Mutating a nanobody against phosphoglycolate phosphatase

Where greasy and charged side chains share a surface, a binder has to cover the first without leaving the second cut off from water and unpaired. That was the problem posed by this site on phosphoglycolate phosphatase from an unclassified Okeania, possibly a single domain of the enzyme. All complexes were modelled, and all binding outcomes were predicted, not measured.

Target sequence: MAKIRLLKISKTENIQPEEIVYIGDEARDISASKKAKVKVIAVTWGFNSREVLSDYQPDALVDKPEELMAVINNF

Starting nanobody: QVQLVESGGGLVQAGGSLRLSCAASGSSFDYLLMGWYRQAPGKQRELVAAILFLGSIYYADSVKGRFTLSRDNAKNTVYLQMNSLKPEDTAVYYCNVLTDRPYWGQGTQVTVSS

Backbone model:
């Protein structure tokens, strides 16, 4: 099953795809996000290993939850 | 504004159990992450456990197998079940909720006596 998360980065009513960040822990989350042209953060503490996730070239690869906000803010 | 209501904590003998809870309300954003940090005297605050909106759960190595984080989505509440407590778990435990920005609870003392 795909894990889908839409993170609302902008407070405006019109949210563009560039304002959406998907966060997932499986390779298929990365593939689906790339197809949708949505940025993707892969977290390494869930389903797939760091090595597997890295091979799918996510926009960011995160090892700890406290890194998430810093990564999101740099997009 | 996000409001956090923490409960639980207290004094317990080594080997005992405690359950912490944190209920969040008032956000116009999704709750990206909910969880717990702790800080012992003279030490830096450390992440204990956190759950992402989509269900992935992180645990610090020092608590794996002893602590269980769970979430009640209908109440936007997370629970930290702390079993097999050790004196080293003595700390102030802080609820942490991340939306578009981080929010912190006031902290709850957990003291584990030997």
């Amino acid at each position: 099953m795909a894990k889908i998360r839409l993170l609302k980065i902008s407070k405006t009513e019109n949210i563009q795809p560039e304002e959406i960040v998907y966060i997932g822990d499986e390779a298929r989350d990365i593939s689906a996000s790339k197809k949708a042209k949505v940025k993707v953060i892969a977290v390494t503490w869930g389903f797939n290993s760091r090595e597997v996730l890295s091979d799918y070239q996510p926009d960011a690869l995160v090892d700890k939850p406290e890194e998430l906000m810093a990564v999101i803010n740099n997009f | 504004q996000v409001q956090l209501v923490e409960s639980g904590g207290g004094l317990v003998q080594a080997g005992g159990s405690l359950r912490l809870s944190c209920a969040a309300s008032g956000s116009s954003f999704d709750y990206l992450l909910m969880g717990w940090y702790r800080q012992a005297p003279g030490k830096q605050r450390e992440l204990v456990a956190a759950i992402l909106f989509l269900g992935s759960i992180y645990y610090a190595d020092s608590v794996k197998g002893r602590f269980t984080l769970s979430r009640d989505n209908a109440k936007n509440t997370v629970y930290l079940q702390m079993n097999s407590l050790k004196p080293e778990d003595t700390a102030v435990y802080y609820c942490n909720v991340l939306t578009d920005r981080p929010y912190w609870g006031q902290g709850t003392q957990v003291t584990v006596s030997s």

Numbering ran sequentially along each chain, without an antibody scheme. Each round mutated the incumbent, the best binder so far. The starting design could not be placed reliably on the target.

The first round combined Leu32Phe in CDR1 with Leu52Asp and Ser56Asn in CDR2, and predicted affinity stood below the incumbent's. Neither design had a dependable pose, so contacts offered no explanation. The mutations were dropped.

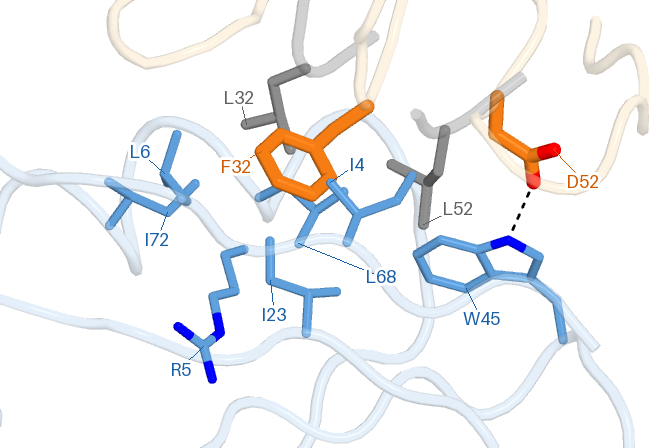
Leu32Phe and Leu52Asp with target Ile4, Leu6, Ile23 and Leu68; in close-ups, old side chains are gray, new ones orange and target residues blue. Dashes in these pictures mark polar contacts in a single prediction; the discussion ignores those that don't recur across predictions.

Ile57Thr, in CDR2, rendered the modelled binder about as sticky as before. The smaller, more polar threonine only grazed the target's Trp45, and it was not kept.

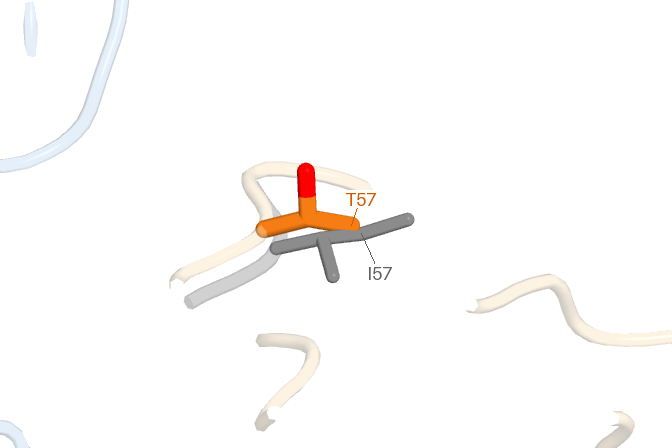
Ile57Thr, with no target residue near enough to draw.

Given Ser56Ile, the model expected diminished binding. A hydroxyl gave way to a branched hydrocarbon, but without a trustworthy pose on either side the cause remained unclear. Serine stayed.

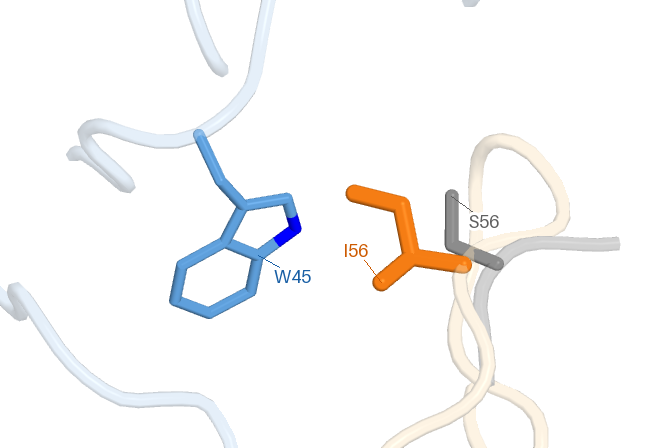
Ser56Ile with target Trp45, the old binder overlaid on the new pose.

Under Tyr58Trp, in CDR2, computed affinity moved upward. The complex now had a credible pose, with the new tryptophan packed against the target's Trp45 and helical Pro65. Its broad indole probably covered these two rings better than tyrosine could. This design became the incumbent.

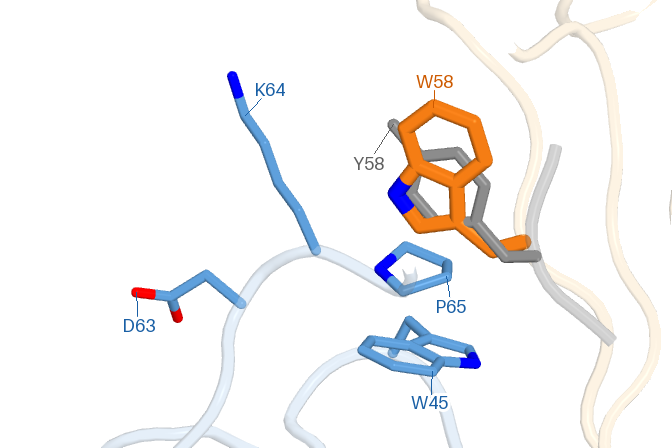
Tyr58Trp with target Trp45, Asp63, Lys64 and Pro65.

Within that binder, Trp58Leu sharply decreased predicted affinity. The packing on target Trp45 and Pro65 disappeared along with the reliable pose, suggesting that greasiness alone could not replace a large, flat ring. Tryptophan was retained.

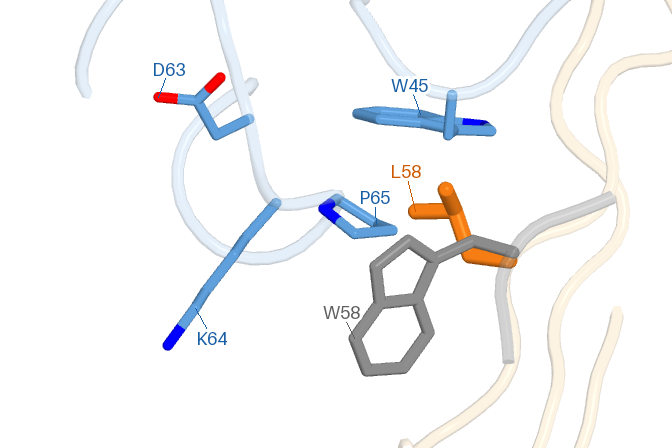
Trp58Leu overlaid on the earlier pose, with target Trp45 and Pro65.

For modelled binding, Leu32Phe with Ser56Gly and the CDR3 mutation Thr99Ser was roughly inconsequential. Leu32 had lain against target Leu7 and Ile23, whereas phenylalanine reached Ile4, Leu6, Ile23 and Leu68. Glycine gave up serine's hydrogen bond to target Asp25 and merely brushed Asp25, Trp45 and Gly46. Position 99 skimmed target Met69 either way. Gains and losses may have cancelled, and the incumbent stood.

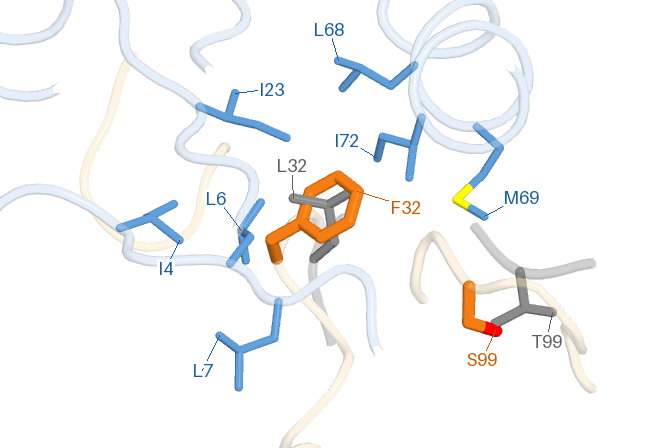
Leu32Phe and Thr99Ser with target Ile4, Leu6, Ile23, Leu68 and Met69.

Predicted affinity after Phe53Leu, in CDR2, fell below the incumbent's. Phenylalanine had rested on the target's Arg5, while the leucine variant had no settled pose. An aromatic face plausibly suited the long, flat-tipped arginine better, and it was kept.

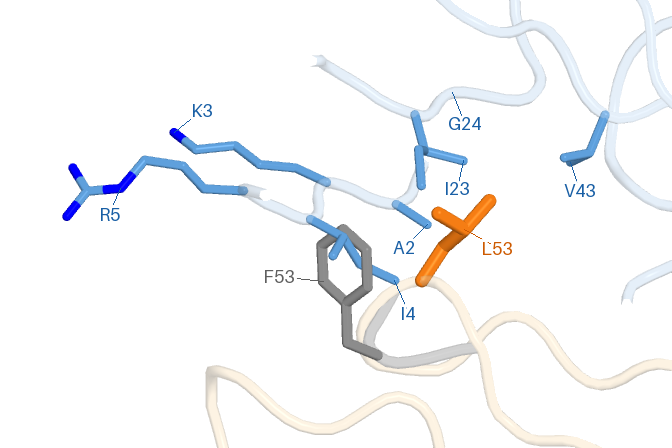
Phe53Leu with target Lys3, Arg5 and Ile23.

Ile57Tyr made the binder far less sticky in the model and was discarded. Isoleucine had made only glancing contact with target Trp45, too little to explain why tyrosine cost the pose. The larger ring may have disturbed the binder's own loop beside Trp58.

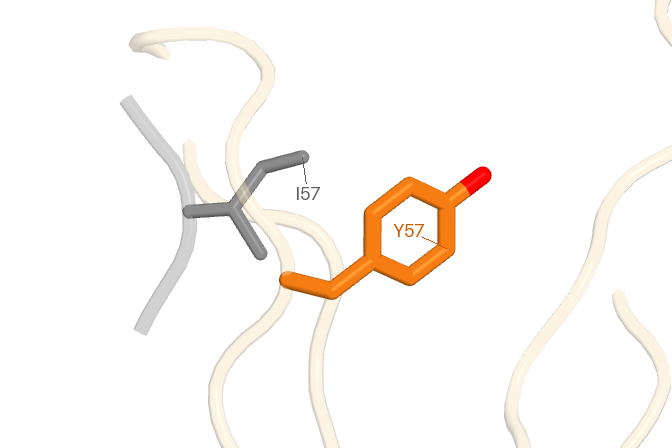
Ile57Tyr, with no target residue within drawing range.

With Ser56Arg, the model expected greatly diminished binding. Serine had hydrogen-bonded to target Asp25, and arginine might in principle have paired with that acid, yet no convincing pose emerged. The long, charged side chain perhaps could not be accommodated, and it was rejected.

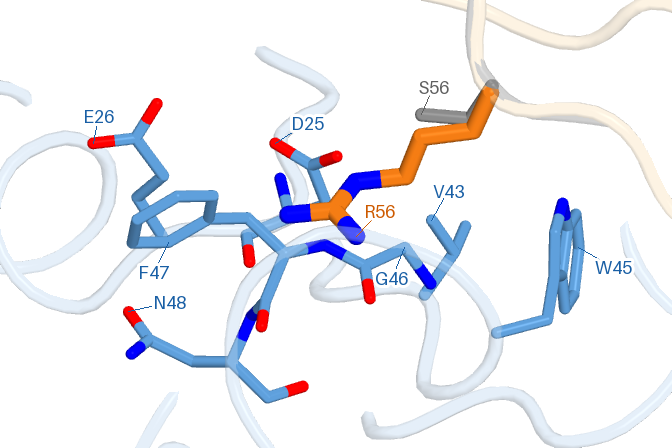
Ser56Arg overlaid on the earlier pose, with target Asp25, Glu26, Trp45 and Gly46.

Under Asp30Glu, Ala50Phe and Leu98Asn, one in each CDR, computed affinity dropped steeply. Asp30 had formed a salt bridge with target Arg5, Ala50 had sat against Pro65, and Leu98 had packed on Met69. The variant could no longer be placed with confidence. A longer acid, a bulky ring in place of a methyl, or an amide facing methionine could each have been responsible. None was carried forward.

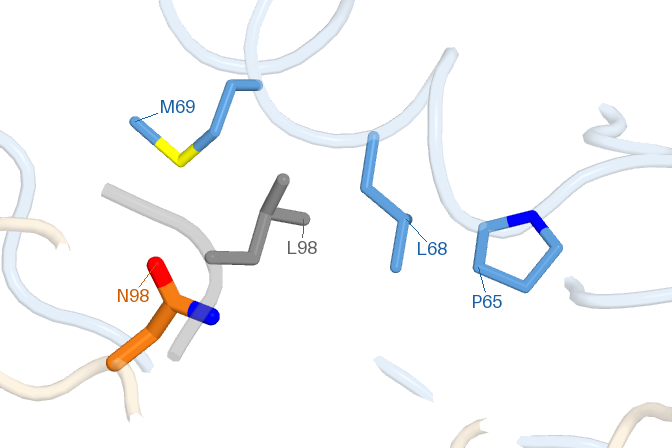
Leu98Asn overlaid on the earlier pose, with target Pro65, Leu68 and Met69.

Leu33Trp, in CDR1, greatly decreased the binder's predicted affinity. Leucine had fitted against target Pro65, and tryptophan left the pose unresolved. With the binder's Ala50 and Trp58 already on that proline, there was probably no room for another indole. Leucine remained.

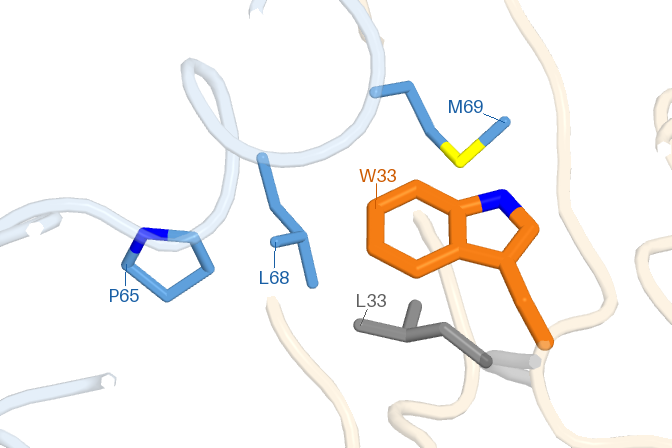
Leu33Trp with target Pro65, Leu68 and Met69.

For predicted binding, the combination of Leu54Thr, Ser56Leu and Leu98Ile was beneficial. In CDR2, position 54 shifted its packing from target Gly24 to Lys3, and position 56 traded its hydrogen bond to Asp25 for packing on Asp25, Trp45 and Gly46. Ile98 touched target Pro65, Glu66 and Met69 only lightly, where leucine had packed on Met69. Fuller coverage around Trp45 was a plausible source of the gain, but no mutation was tested alone. All three entered the incumbent.

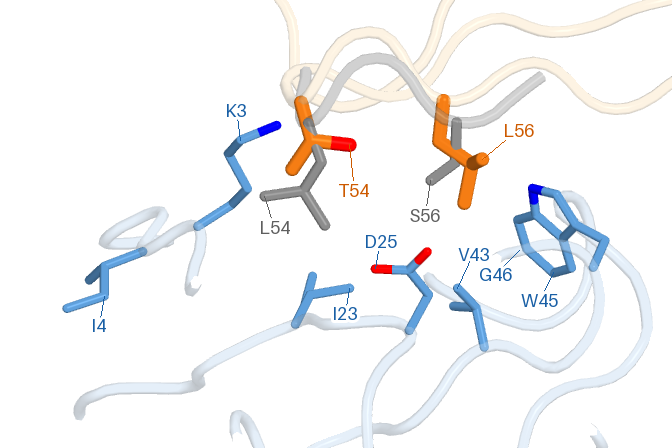
Ser56Leu and Leu54Thr with target Lys3, Asp25, Trp45 and Gly46.

Modelled affinity after Ile57Val stood about level with the incumbent's. Both side chains just skimmed target Trp45, so the missing carbon apparently mattered little. Isoleucine stayed.

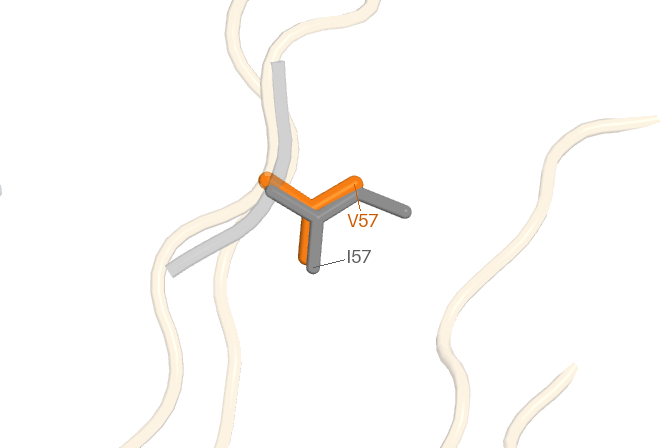
Ile57Val, with no target residue close enough to show.

Leu52Ser left the binder much less sticky by prediction and was dropped. Leucine had made only slight contact with target Ile23 and Leu68, which hardly accounted for the loss of a stable pose. It may have supported the shape of CDR2 or shielded that greasy patch from water.

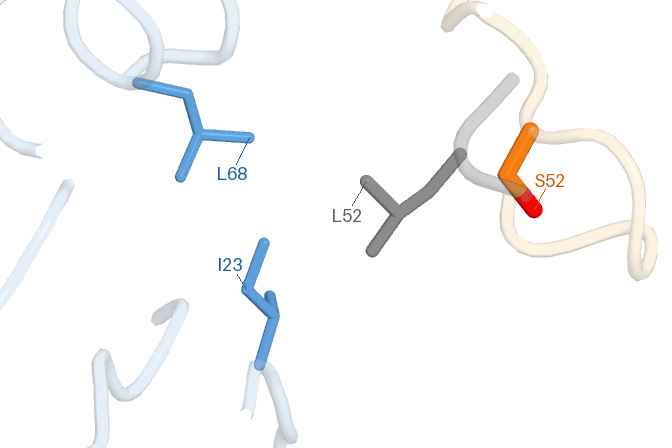
Leu52Ser overlaid on the earlier pose, with target Ile23 and Leu68.

Given Leu52Phe, Leu56Ile and Trp58Met, the model expected severely diminished binding. No reliable pose survived to preserve Leu52's light contact with target Ile23 and Leu68, Leu56's packing on Asp25, Trp45 and Gly46, or Trp58's on Trp45 and Pro65. Removing the indole had already proved costly on its own, though the other mutations may have contributed. The incumbent was unchanged.

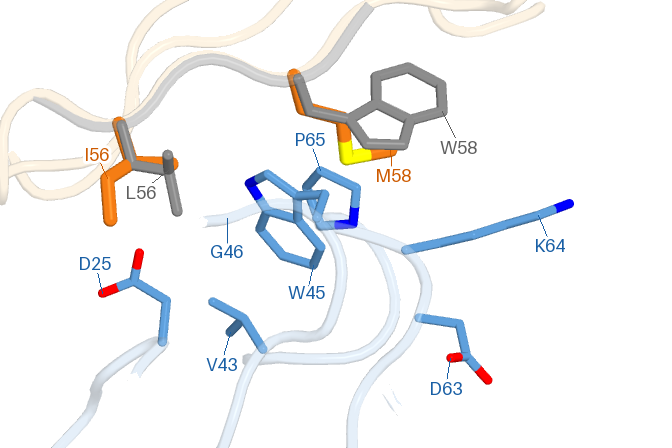
Trp58Met and Leu56Ile overlaid on the earlier pose, with target Asp25, Trp45, Gly46 and Pro65.

Under Phe29Ser, in CDR1, predicted affinity rose. Neither residue made a persistent contact with the target, so the interface did not explain the gain. Serine may have let the loop settle differently next to the binder's Asp30. It joined the incumbent.

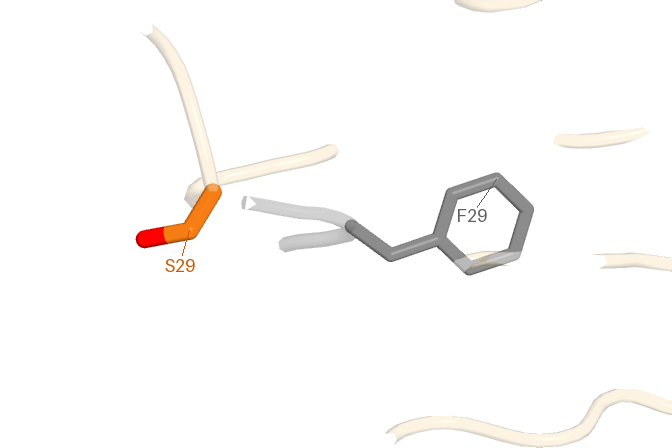
Phe29Ser, the old binder overlaid on the new pose, with no target residue near enough to draw.

Leu32Phe, Trp58Tyr and Ile98Arg together decreased computed affinity. Leu32, which by now lay on target Met69, gave way to a ring touching Leu7, Ile23, Leu68, Met69 and Ile72. Tyr58 kept target Trp45 and Pro65 and added Lys64, while Arg98 packed on Met69 as isoleucine had. Elsewhere, the binder's Tyr37 gained packing and a hydrogen bond with target Glu66, and its Leu52 packed on Leu68. However, Asp30 lost its salt bridge to target Arg5, and Leu33 and Ala50 came off Pro65. The new contacts apparently did not repay those losses, and the set was rejected.

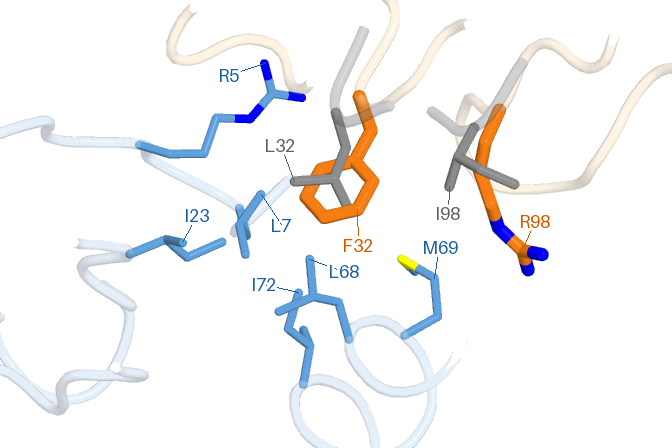
Leu32Phe and Ile98Arg with target Leu7, Ile23, Leu68, Met69 and Ile72.

The best design overall carried Phe29Ser, Leu54Thr, Ser56Leu, Tyr58Trp and Leu98Ile. It had a confidently modelled interface and was predicted to bind far better than the start.

Final nanobody: QVQLVESGGGLVQAGGSLRLSCAASGSSSDYLLMGWYRQAPGKQRELVAAILFTGLIWYADSVKGRFTLSRDNAKNTVYLQMNSLKPEDTAVYYCNVITDRPYWGQGTQVTVSS

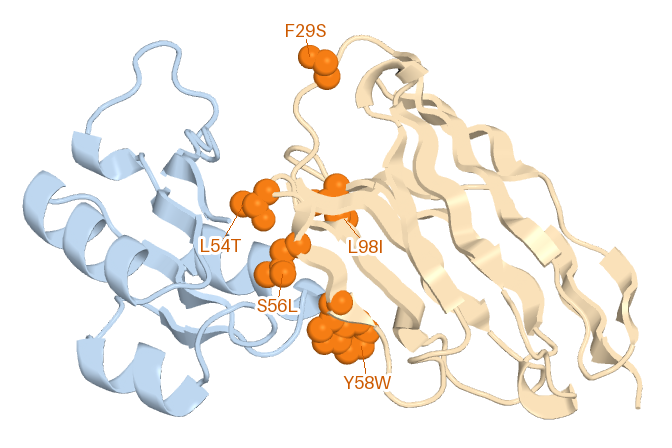
The whole final complex, with the target pale blue, the binder pale orange and side chains that differ from the start as orange spheres.

The predictions favored close nonpolar coverage of the target's Trp45 and Pro65. Tryptophan at binder position 58 spanned both, and Leu56 extended the cover over Asp25 and Gly46. Around target Pro65 sat the binder's Leu33, Ala50 and framework Leu47, while its Leu32 and Ile98 met Met69. On the target's strands, the model favored an aromatic residue at binder position 53, lying on Lys3, Arg5 and Ile23, with Thr54 beside it on Ala2. The binder's Asp30 held target Arg5 through a salt bridge and a backbone hydrogen bond. Leucine at 52 and serine at 29 were preferred despite little or no direct contact.

The predictions argued against replacing the binder's indole at 58 or ring at 53 with aliphatic side chains, and against tryptophan at 33, tyrosine at 57, serine at 52, and arginine or isoleucine at 56. Phenylalanine at 32, never tested alone, could widen the contact but appeared in no improved design. Side chains that fitted the existing contacts generally fared better in the model than those that simply touched more of the target.